Side-chain changes in a minibinder against a HEPN domain-containing protein

The surface that the binder covers is a mostly helical, glutamate-rich face of a HEPN domain-containing protein from Alcaligenaceae, with a few exposed aliphatic side chains and an arginine-bearing loop. All structures and outcomes here come from a predictive model and may differ from real binding.

Target sequence: MQAWLRDSVGKLNDSGLAQATISTRLSAAYDAIFSGALALINAQGYRVDASEGHHKIAIEILASSLGYTEIQHEELQVVRESRNQRYDGRPPSELQVKEAREWAQRTLQDVCHWFEKRHPDLLKK

Starting binder, 82 residues: MSEKELAAMVSRIIDKHLGGYPVRERAAALRLIVYVLTGIDTPEEEEYARRRLERVLRRSGFDERDIDAALEQLFPDFRRRQ

Computed backbone of the complex, before any changes:
């Protein structure tokens, strides 16, 4: 649990580095979100298999666990999908990075709050 | 078109076709639509975006007729193909 928090914070910080490529910043923001999703999955006793849908399902569990609306959940899925935009020959936009970083910050706060309510000893240093 | 101009255009469409819904729901729809529209580059992406928006807005409590009217203005090329 503590490792996921350090990883998420580190990835969020990386997403703000002005010298990093826009694709790297987007991927770092998404990785911060995904790290929080894995923490919630593991804390609830689930295992994430290696299937192709694994990232999509992790985002579904994140949104459901945190009580996000259908629109909020879909915004997170747009972030997940935007990572693949580079492989179609199109770099992400600054708006896409901005939205991804805002979501990374929000999900980090919300996952920490989720743990504070249910497993406060798991957030201790 | 700038992000501000896009948001204003989407806002006018939402006010016209979704004006009867609570402000919070309309604001959420505006944010999603603008975000989705900025990611569109190909006709395939446009078709996917329209289907995505239709599904999500319906699940969010917007009426199908209001959604169809709004999306028709947002994606006029799809209407002409039908």
């Amino acid at each position: 649990m503590q490792a996921w928090l350090r990883d998420s914070v580190g990835k969020l910080n990386d997403s703000g580095l002005a010298q990093a490529t826009i694709s790297t910043r987007l991927s770092a923001a998404y990785d911060a979100i995904f790290s929080g999703a894995l923490a919630l999955i593991n804390a609830q006793g689930y295992r994430v298999d290696a299937s192709e849908g694994h990232h999509k399902i992790a985002i579904e569990i994140l949104a459901s666990s945190l009580g996000y609306t259908e629109i909020q959940h879909e915004e997170l899925q747009v972030v997940r999908e935007s990572r693949n935009q580079r492989y179609d020959g199109r770099p992400p936009s600054e708006l896409q990075v901005k939205e991804a970083r805002e979501w990374a910050q929000r999900t980090l706060q919300d996952v920490c709050h989720w743990f504070e309510k249910r497993h406060p000893d798991l957030l201790k240093k | 078109m700038s992000e501000k101009e896009l948001a204003a255009m989407v806002s006018r469409i939402i006010d016209k076709h979704l004006g009867g819904y609570p402000v919070r729901e309309r604001a959420a729809a505006l944010r999603l639509i603008v975000y989705v529209l900025t990611g569109i580059d190909t006709p395939e992406e446009e078709e996917y975006a329209r289907r995505r928006l239709e599904r999500v807005l319906r699940r969010s409590g917007f009426d199908e007729r209001d959604i169809d009217a709004a999306l028709e203005q947002l994606f006029p090329d799809f209407r002409r193909r039908q």

Each design alters the incumbent, the best binder so far, and is compared with it. Changed residues are always the binder's, and the partners they touch are the target's.

Design 1 combines E3D, Y35T, T38S and Y48K. Glu3 (helix 1) and Thr38 (helix 2) rest on target Leu95, Tyr35 (helix 2) spans Glu75, Val78, Val79, Gln96 and Glu99, and Tyr48 (helix 3) hydrogen-bonds to Glu81. This binder should bind about as avidly as the incumbent, which stays. Asp3 and Ser38 still reach Leu95, Thr35 touches Val78 and hydrogen-bonds to Glu99, and Lys48 finds no stable partner. Neither tyrosine appears indispensable.

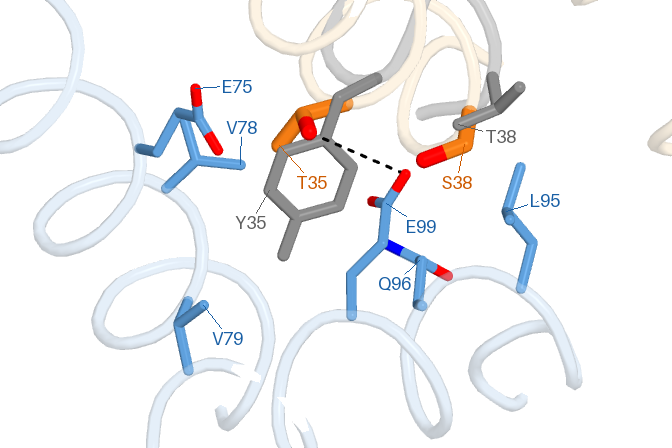
Y35T and T38S near target Val78, Leu95 and Glu99, with old side chains gray, new ones orange and target residues blue. Each close-up shows one of several predicted models, with close polar atoms joined by dashes; the text counts only contacts that most of the models share.

Design 2 carries R31Y, Y35Q, I40L and E45D. Besides replacing Tyr35, it alters Arg31 (helix 2), salt-bridged to target Glu75, Glu99 and Glu102; loop residue Ile40, which grazes Arg90; and Glu45 (helix 3), which pairs with Arg90. Relative to the incumbent, these changes are predicted to weaken the association. The binder docks differently, with Tyr31 hydrogen-bonded to Arg106 and Asp45 against Leu95, perhaps because its charge pairs no longer hold it in register.

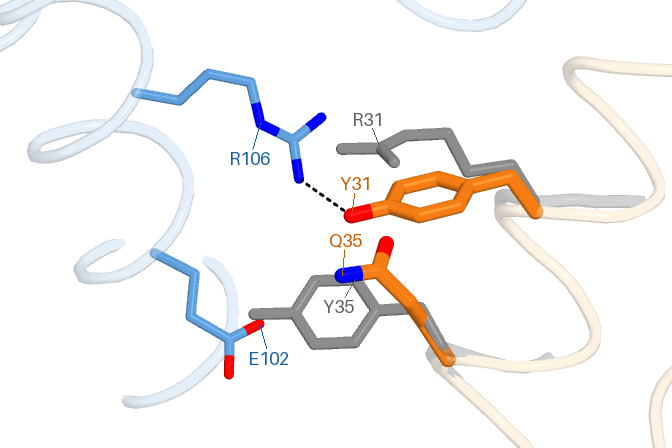
Y35Q and R31Y with target Glu102 and Arg106, the old binder overlaid on the new pose.

Design 3 makes E3A, A29P, R31Q and Y48H, at residues touching target Leu95, Ile71 (faintly), the glutamate cluster and Glu81, respectively. The model expects binding to fall steeply. No reliable placement emerges. Proline may distort helix 2, and glutamine lacks arginine's charge.

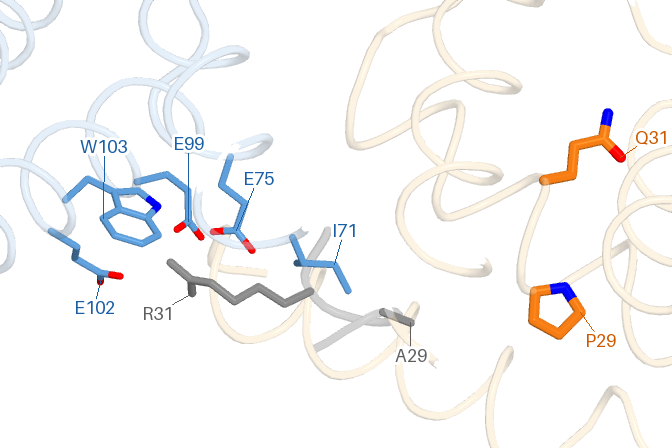
R31Q and A29P on the incumbent's pose, near target Ile71, Glu75, Glu99 and Glu102.

Design 4 pairs A28G with R52Q. Ala28 (helix 2) lies against target Ile71, and Arg52 (helix 3) forms salt bridges with Glu74 and Glu81. The variant should bind far less avidly than the incumbent. Its position is uncertain, plausibly because two salt bridges go while glycine removes packing and loosens the helix.

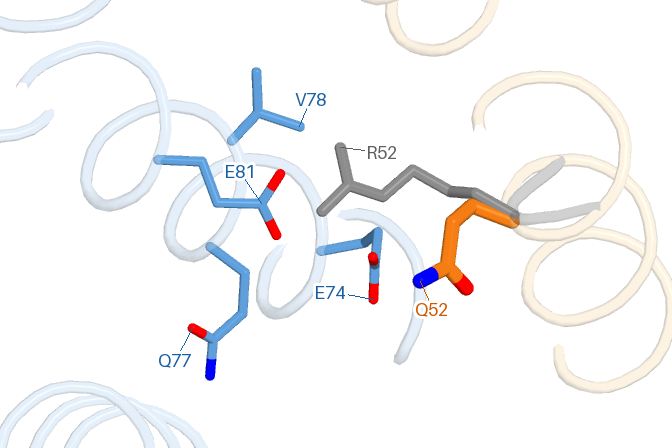
R52Q on the incumbent's pose, near target Glu74 and Glu81.

Design 5 joins T38S, beside target Leu95, with E45R, at the glutamate that pairs with Arg90 and lies near Asp88. The predicted association is much weaker than the incumbent's, without a dependable pose. Since design 1 tolerates Ser38, suspicion falls on placing a positive charge opposite Arg90.

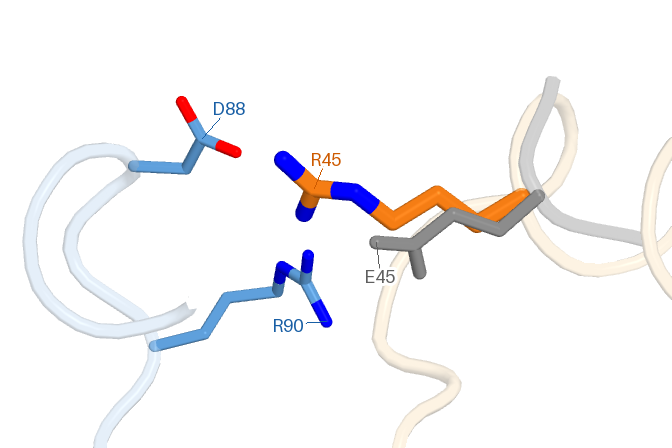
E45R with target Asp88 and Arg90.

Design 6 applies E3R and Y48E to the residues contacting target Leu95 and Glu81. The model expects binding to drop. Arg3 still lies against Leu95, but Glu48 has no lasting contact. Repulsion from Glu81 is one possibility, although Arg3 may contribute.

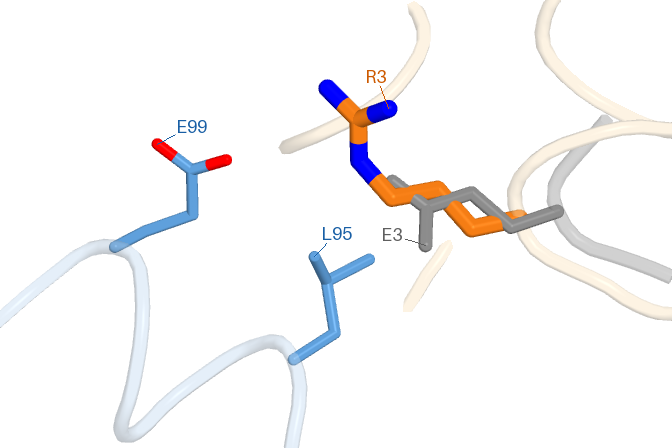
E3R with target Leu95 and Glu99.

Design 7 introduces A29F, at the edge of target Ile71, and Y35F, at the tyrosine covering Val78 and its neighbours. This binder should bind much less avidly than the incumbent, and it cannot be placed with confidence. Phe29 may crowd helix 2, or the ring at position 35 may suit its polar surroundings poorly without a hydroxyl.

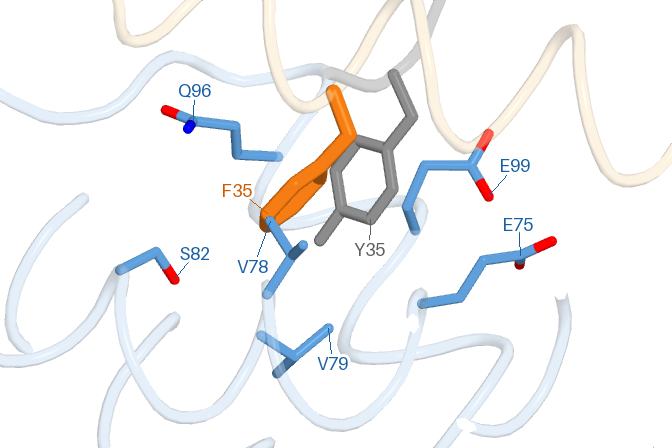
Y35F near target Glu75, Val78, Gln96 and Glu99.

Design 8 comprises L30S, Y35V, G39A and D77E. Tyr35 is again replaced, the backbone of Gly39 (helix 2) hydrogen-bonds to target Arg90, and Leu30 and Asp77 have no regular target contact. Together the changes are predicted to weaken the association greatly, leaving the pose unresolved. Ser30 could undermine the fold, or alanine could strain the helix end where glycine sits.

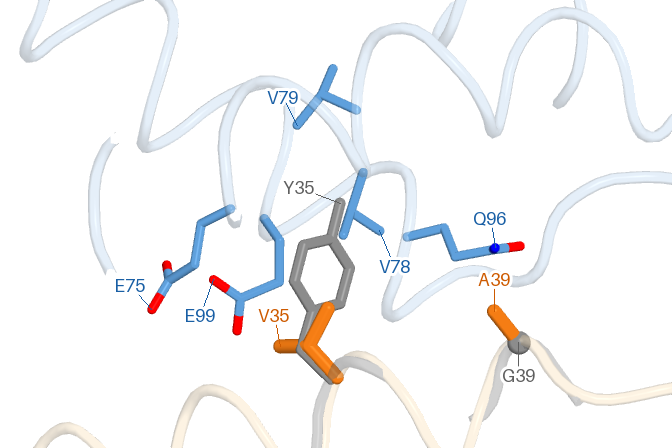
Y35V and G39A on the incumbent's pose, near target Glu75, Val78 and Glu99.

Design 9 alters two partners of target Arg90 with G39L and E45D. The model expects binding to fall sharply and gives no trustworthy pose. Leucine may not fit in place of glycine, and the shorter aspartate may not reach Arg90.

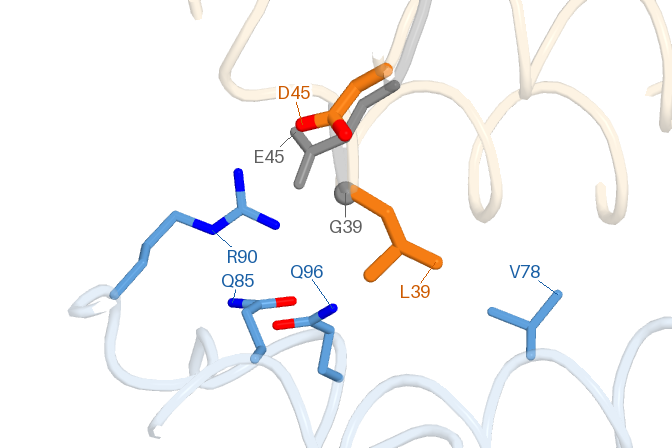
G39L and E45D on the incumbent's pose, near target Gln85 and Arg90.

Design 10 couples Y35R, in the patch around target Val78, with L57E, at a helix 3 leucine that brushes Ile71. It should bind far less avidly than the incumbent, and no clear docking results. Arginine might seem suited to the nearby glutamates, but a charge at position 57 may disrupt the binder's own packing.

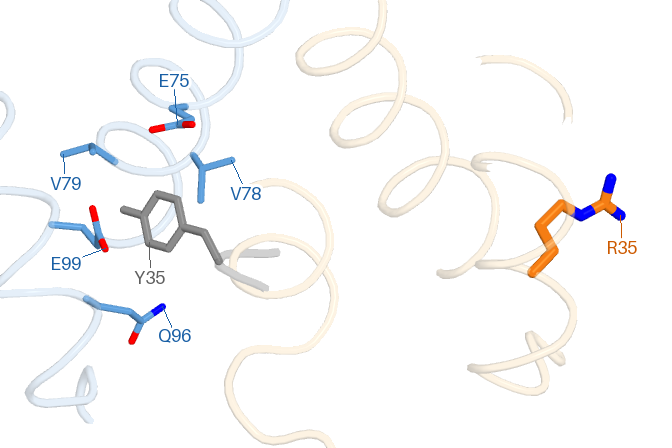
Y35R on the incumbent's pose, near target Glu75, Val78 and Glu99.

Design 11 makes Y35V and Y48T, replacing the tyrosine over target Val78 and the one bonded to Glu81. Relative to the incumbent, the pair is predicted to strengthen the association, and this design becomes the incumbent. Val35 sits against Val78 and Glu99, while Thr48 makes no persistent contact. A compact, branched residue at 35 may let the helices settle together, though neither change is isolated. Design 8's result now seems more likely due to its other changes.

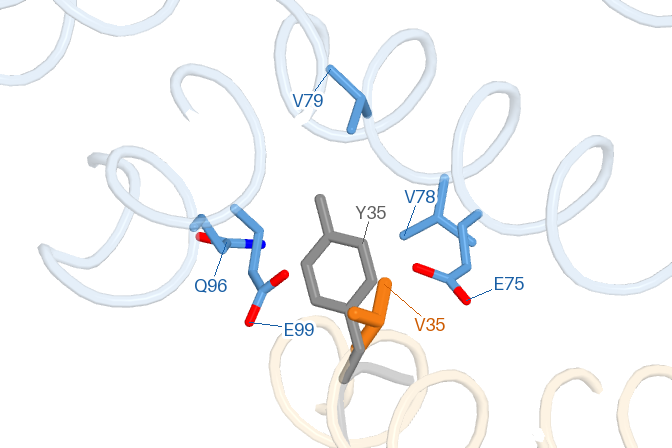
Y35V near target Val78 and Glu99.

Design 12 adds A28S, V34S, D41F and P76E. Ala28 touches target Ile71, Val34 skims Leu95, loop residue Asp41 forms a salt bridge with Arg90, and Pro76 (helix 4) has no stable target partner. The model expects binding to rise, and all four changes are carried forward. Ser28 keeps the Ile71 contact, and Phe41 lies against Arg90, possibly as a cation–π pair. Binder Val35 shifts from Val78 to Leu95, while Arg31 gains packing with Glu99 and Leu32 with Glu75. This reseating may explain the gain, which cannot be assigned to one change.

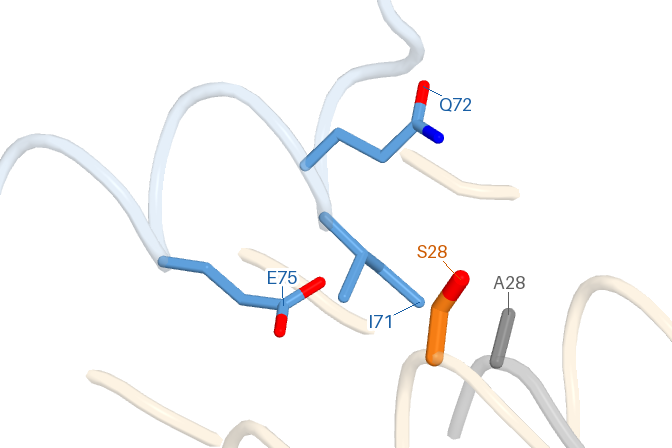
A28S near target Ile71, Gln72 and Glu75.

Design 13 carries L32V and T38D in helix 2. Leu32 covers target Ile71, Glu74 and Glu75, and Thr38 now hydrogen-bonds to Ser93 as well as touching Leu95. The variant should bind much less avidly than the incumbent, and its placement is doubtful. Valine probably underfills the site, while aspartate puts charge against a leucine.

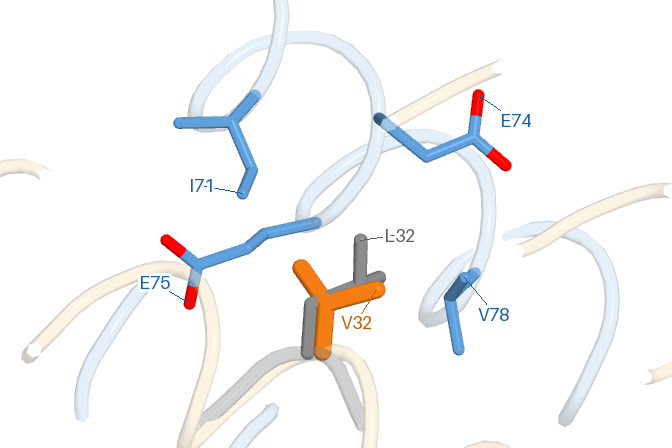
L32V near target Ile71, Glu74 and Glu75.

Design 14 combines E3V, L6Y, L32K and R52I. Glu3 now hydrogen-bonds to the backbone of target Glu94 and Leu95, Leu6 grazes Leu95, Leu32 lies on Ile71, and Arg52 bridges Glu74 and Glu81. The predicted association is far weaker than the incumbent's, with no settled pose. Polar anchors become hydrophobic and a hydrophobic one becomes charged, so several causes are plausible.

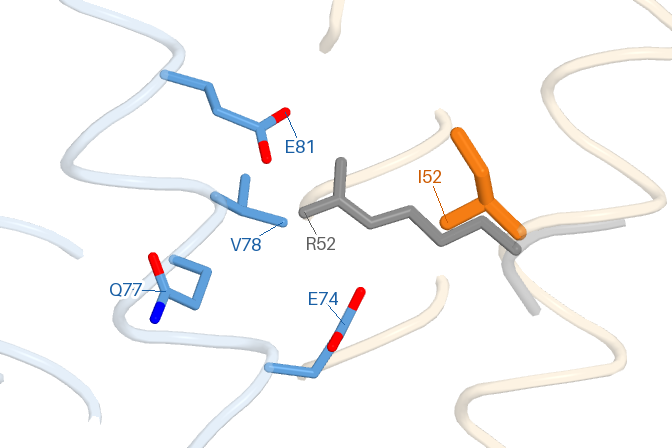
R52I on the incumbent's pose, near target Glu74 and Glu81.

Design 15 makes E3D, E25N, R52I and F62V. Alongside the Glu3 and Arg52 contacts just described, Glu25 (helix 2) lightly touches target Thr69 and Ile71, and loop residue Phe62 brushes Ile71. The model expects binding to fall steeply and cannot place the binder reliably. Loss of Arg52 is a recurring suspect, though Val62 might also weaken the fold.

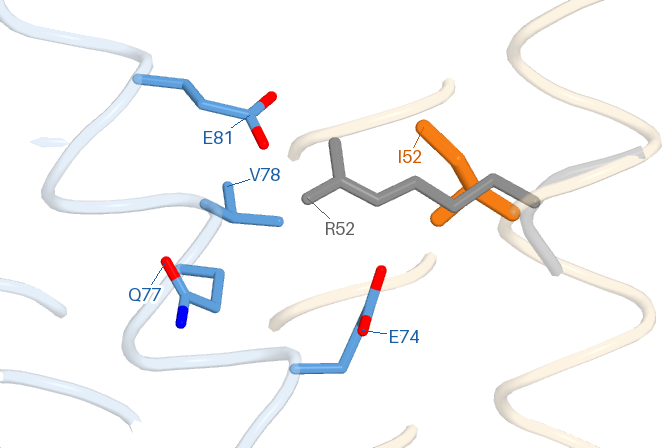
R52I overlaid on the incumbent's pose, with target Glu74, Gln77, Val78 and Glu81.

Design 16 applies E25A, R31L, R52Q and F62Y, altering both peripheral neighbours of target Ile71 and the arginines paired with Glu75 and with Glu74 and Glu81. It should bind far less avidly than the incumbent. No convincing pose forms, probably because two positive charges facing an acidic surface are gone.

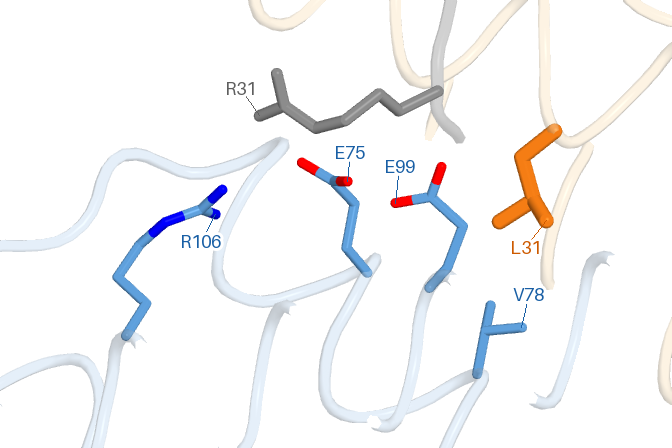
R31L on the incumbent's pose, near target Glu75, Glu99 and Arg106.

Design 17 pairs A7Q, at a helix 1 alanine without regular target contact, with E25D, at the rim by target Thr69 and Ile71. These changes are predicted to leave the association about the same, and the incumbent stays. Gln7 reaches Leu95 and Asp25 just grazes Ile71, suggesting that these edge contacts add little.

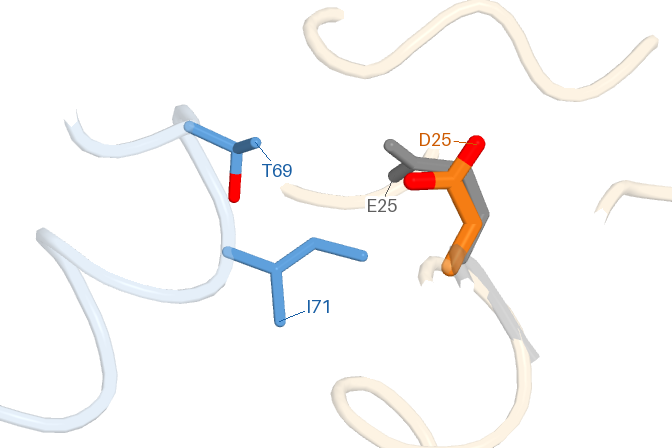
E25D with target Thr69 and Ile71.

Design 18 comprises E25I, F41Y, E45W and R52H. Glu25 borders target Ile71, Phe41 and Glu45 engage Arg90, and Arg52 holds Glu74 and Glu81. The model expects binding to drop greatly, and the pose is indeterminate. Tryptophan and a short, mostly neutral histidine are unlikely to replace the salt bridges.

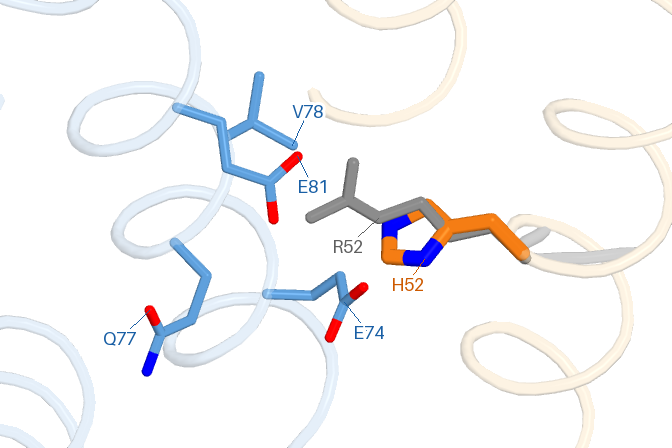
R52H on the incumbent's pose, near target Glu74 and Glu81.

The best binder overall is design 12, carrying A28S, V34S, Y35V, D41F, Y48T and P76E. It is predicted to bind far better than the starting binder, through a confidently modelled interface.

Final sequence: MSEKELAAMVSRIIDKHLGGYPVRERASALRLISVVLTGIFTPEEEETARRRLERVLRRSGFDERDIDAALEQLFEDFRRRQ

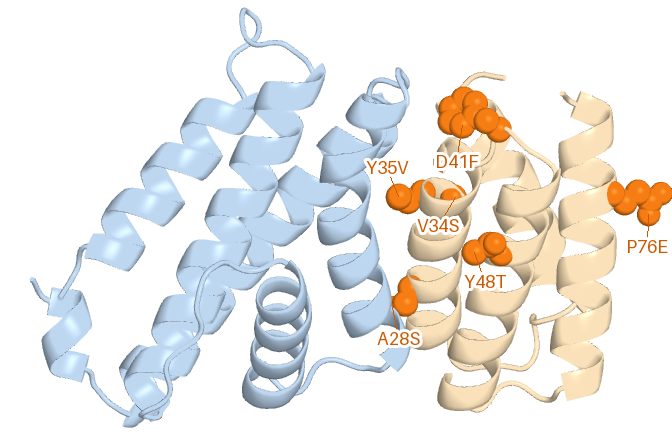
The final complex, with the target pale blue, the binder pale orange and side chains that differ from the start as orange spheres.

For this target, the predictions favor a binder that meets the glutamates with arginines: Arg31 against target Glu75, Arg52 against Glu74 and Glu81, and Arg55 against Glu74. They favor binder Leu32 and Val56 around target Ile71, with small residues at 28 and 60, and compact Val35 and Thr38 against target Leu95, whose backbone binder Glu3 also engages. Target Arg90 is served by binder Glu45 and Phe41, and binder position 48 needs no contact. Changes to avoid are replacing Arg31, Leu32, Gly39, Glu45 or Arg52, and putting proline or bulk at position 29. Every design with such a change is predicted to bind less well, although each carries other changes too, so the individual requirements remain inferences.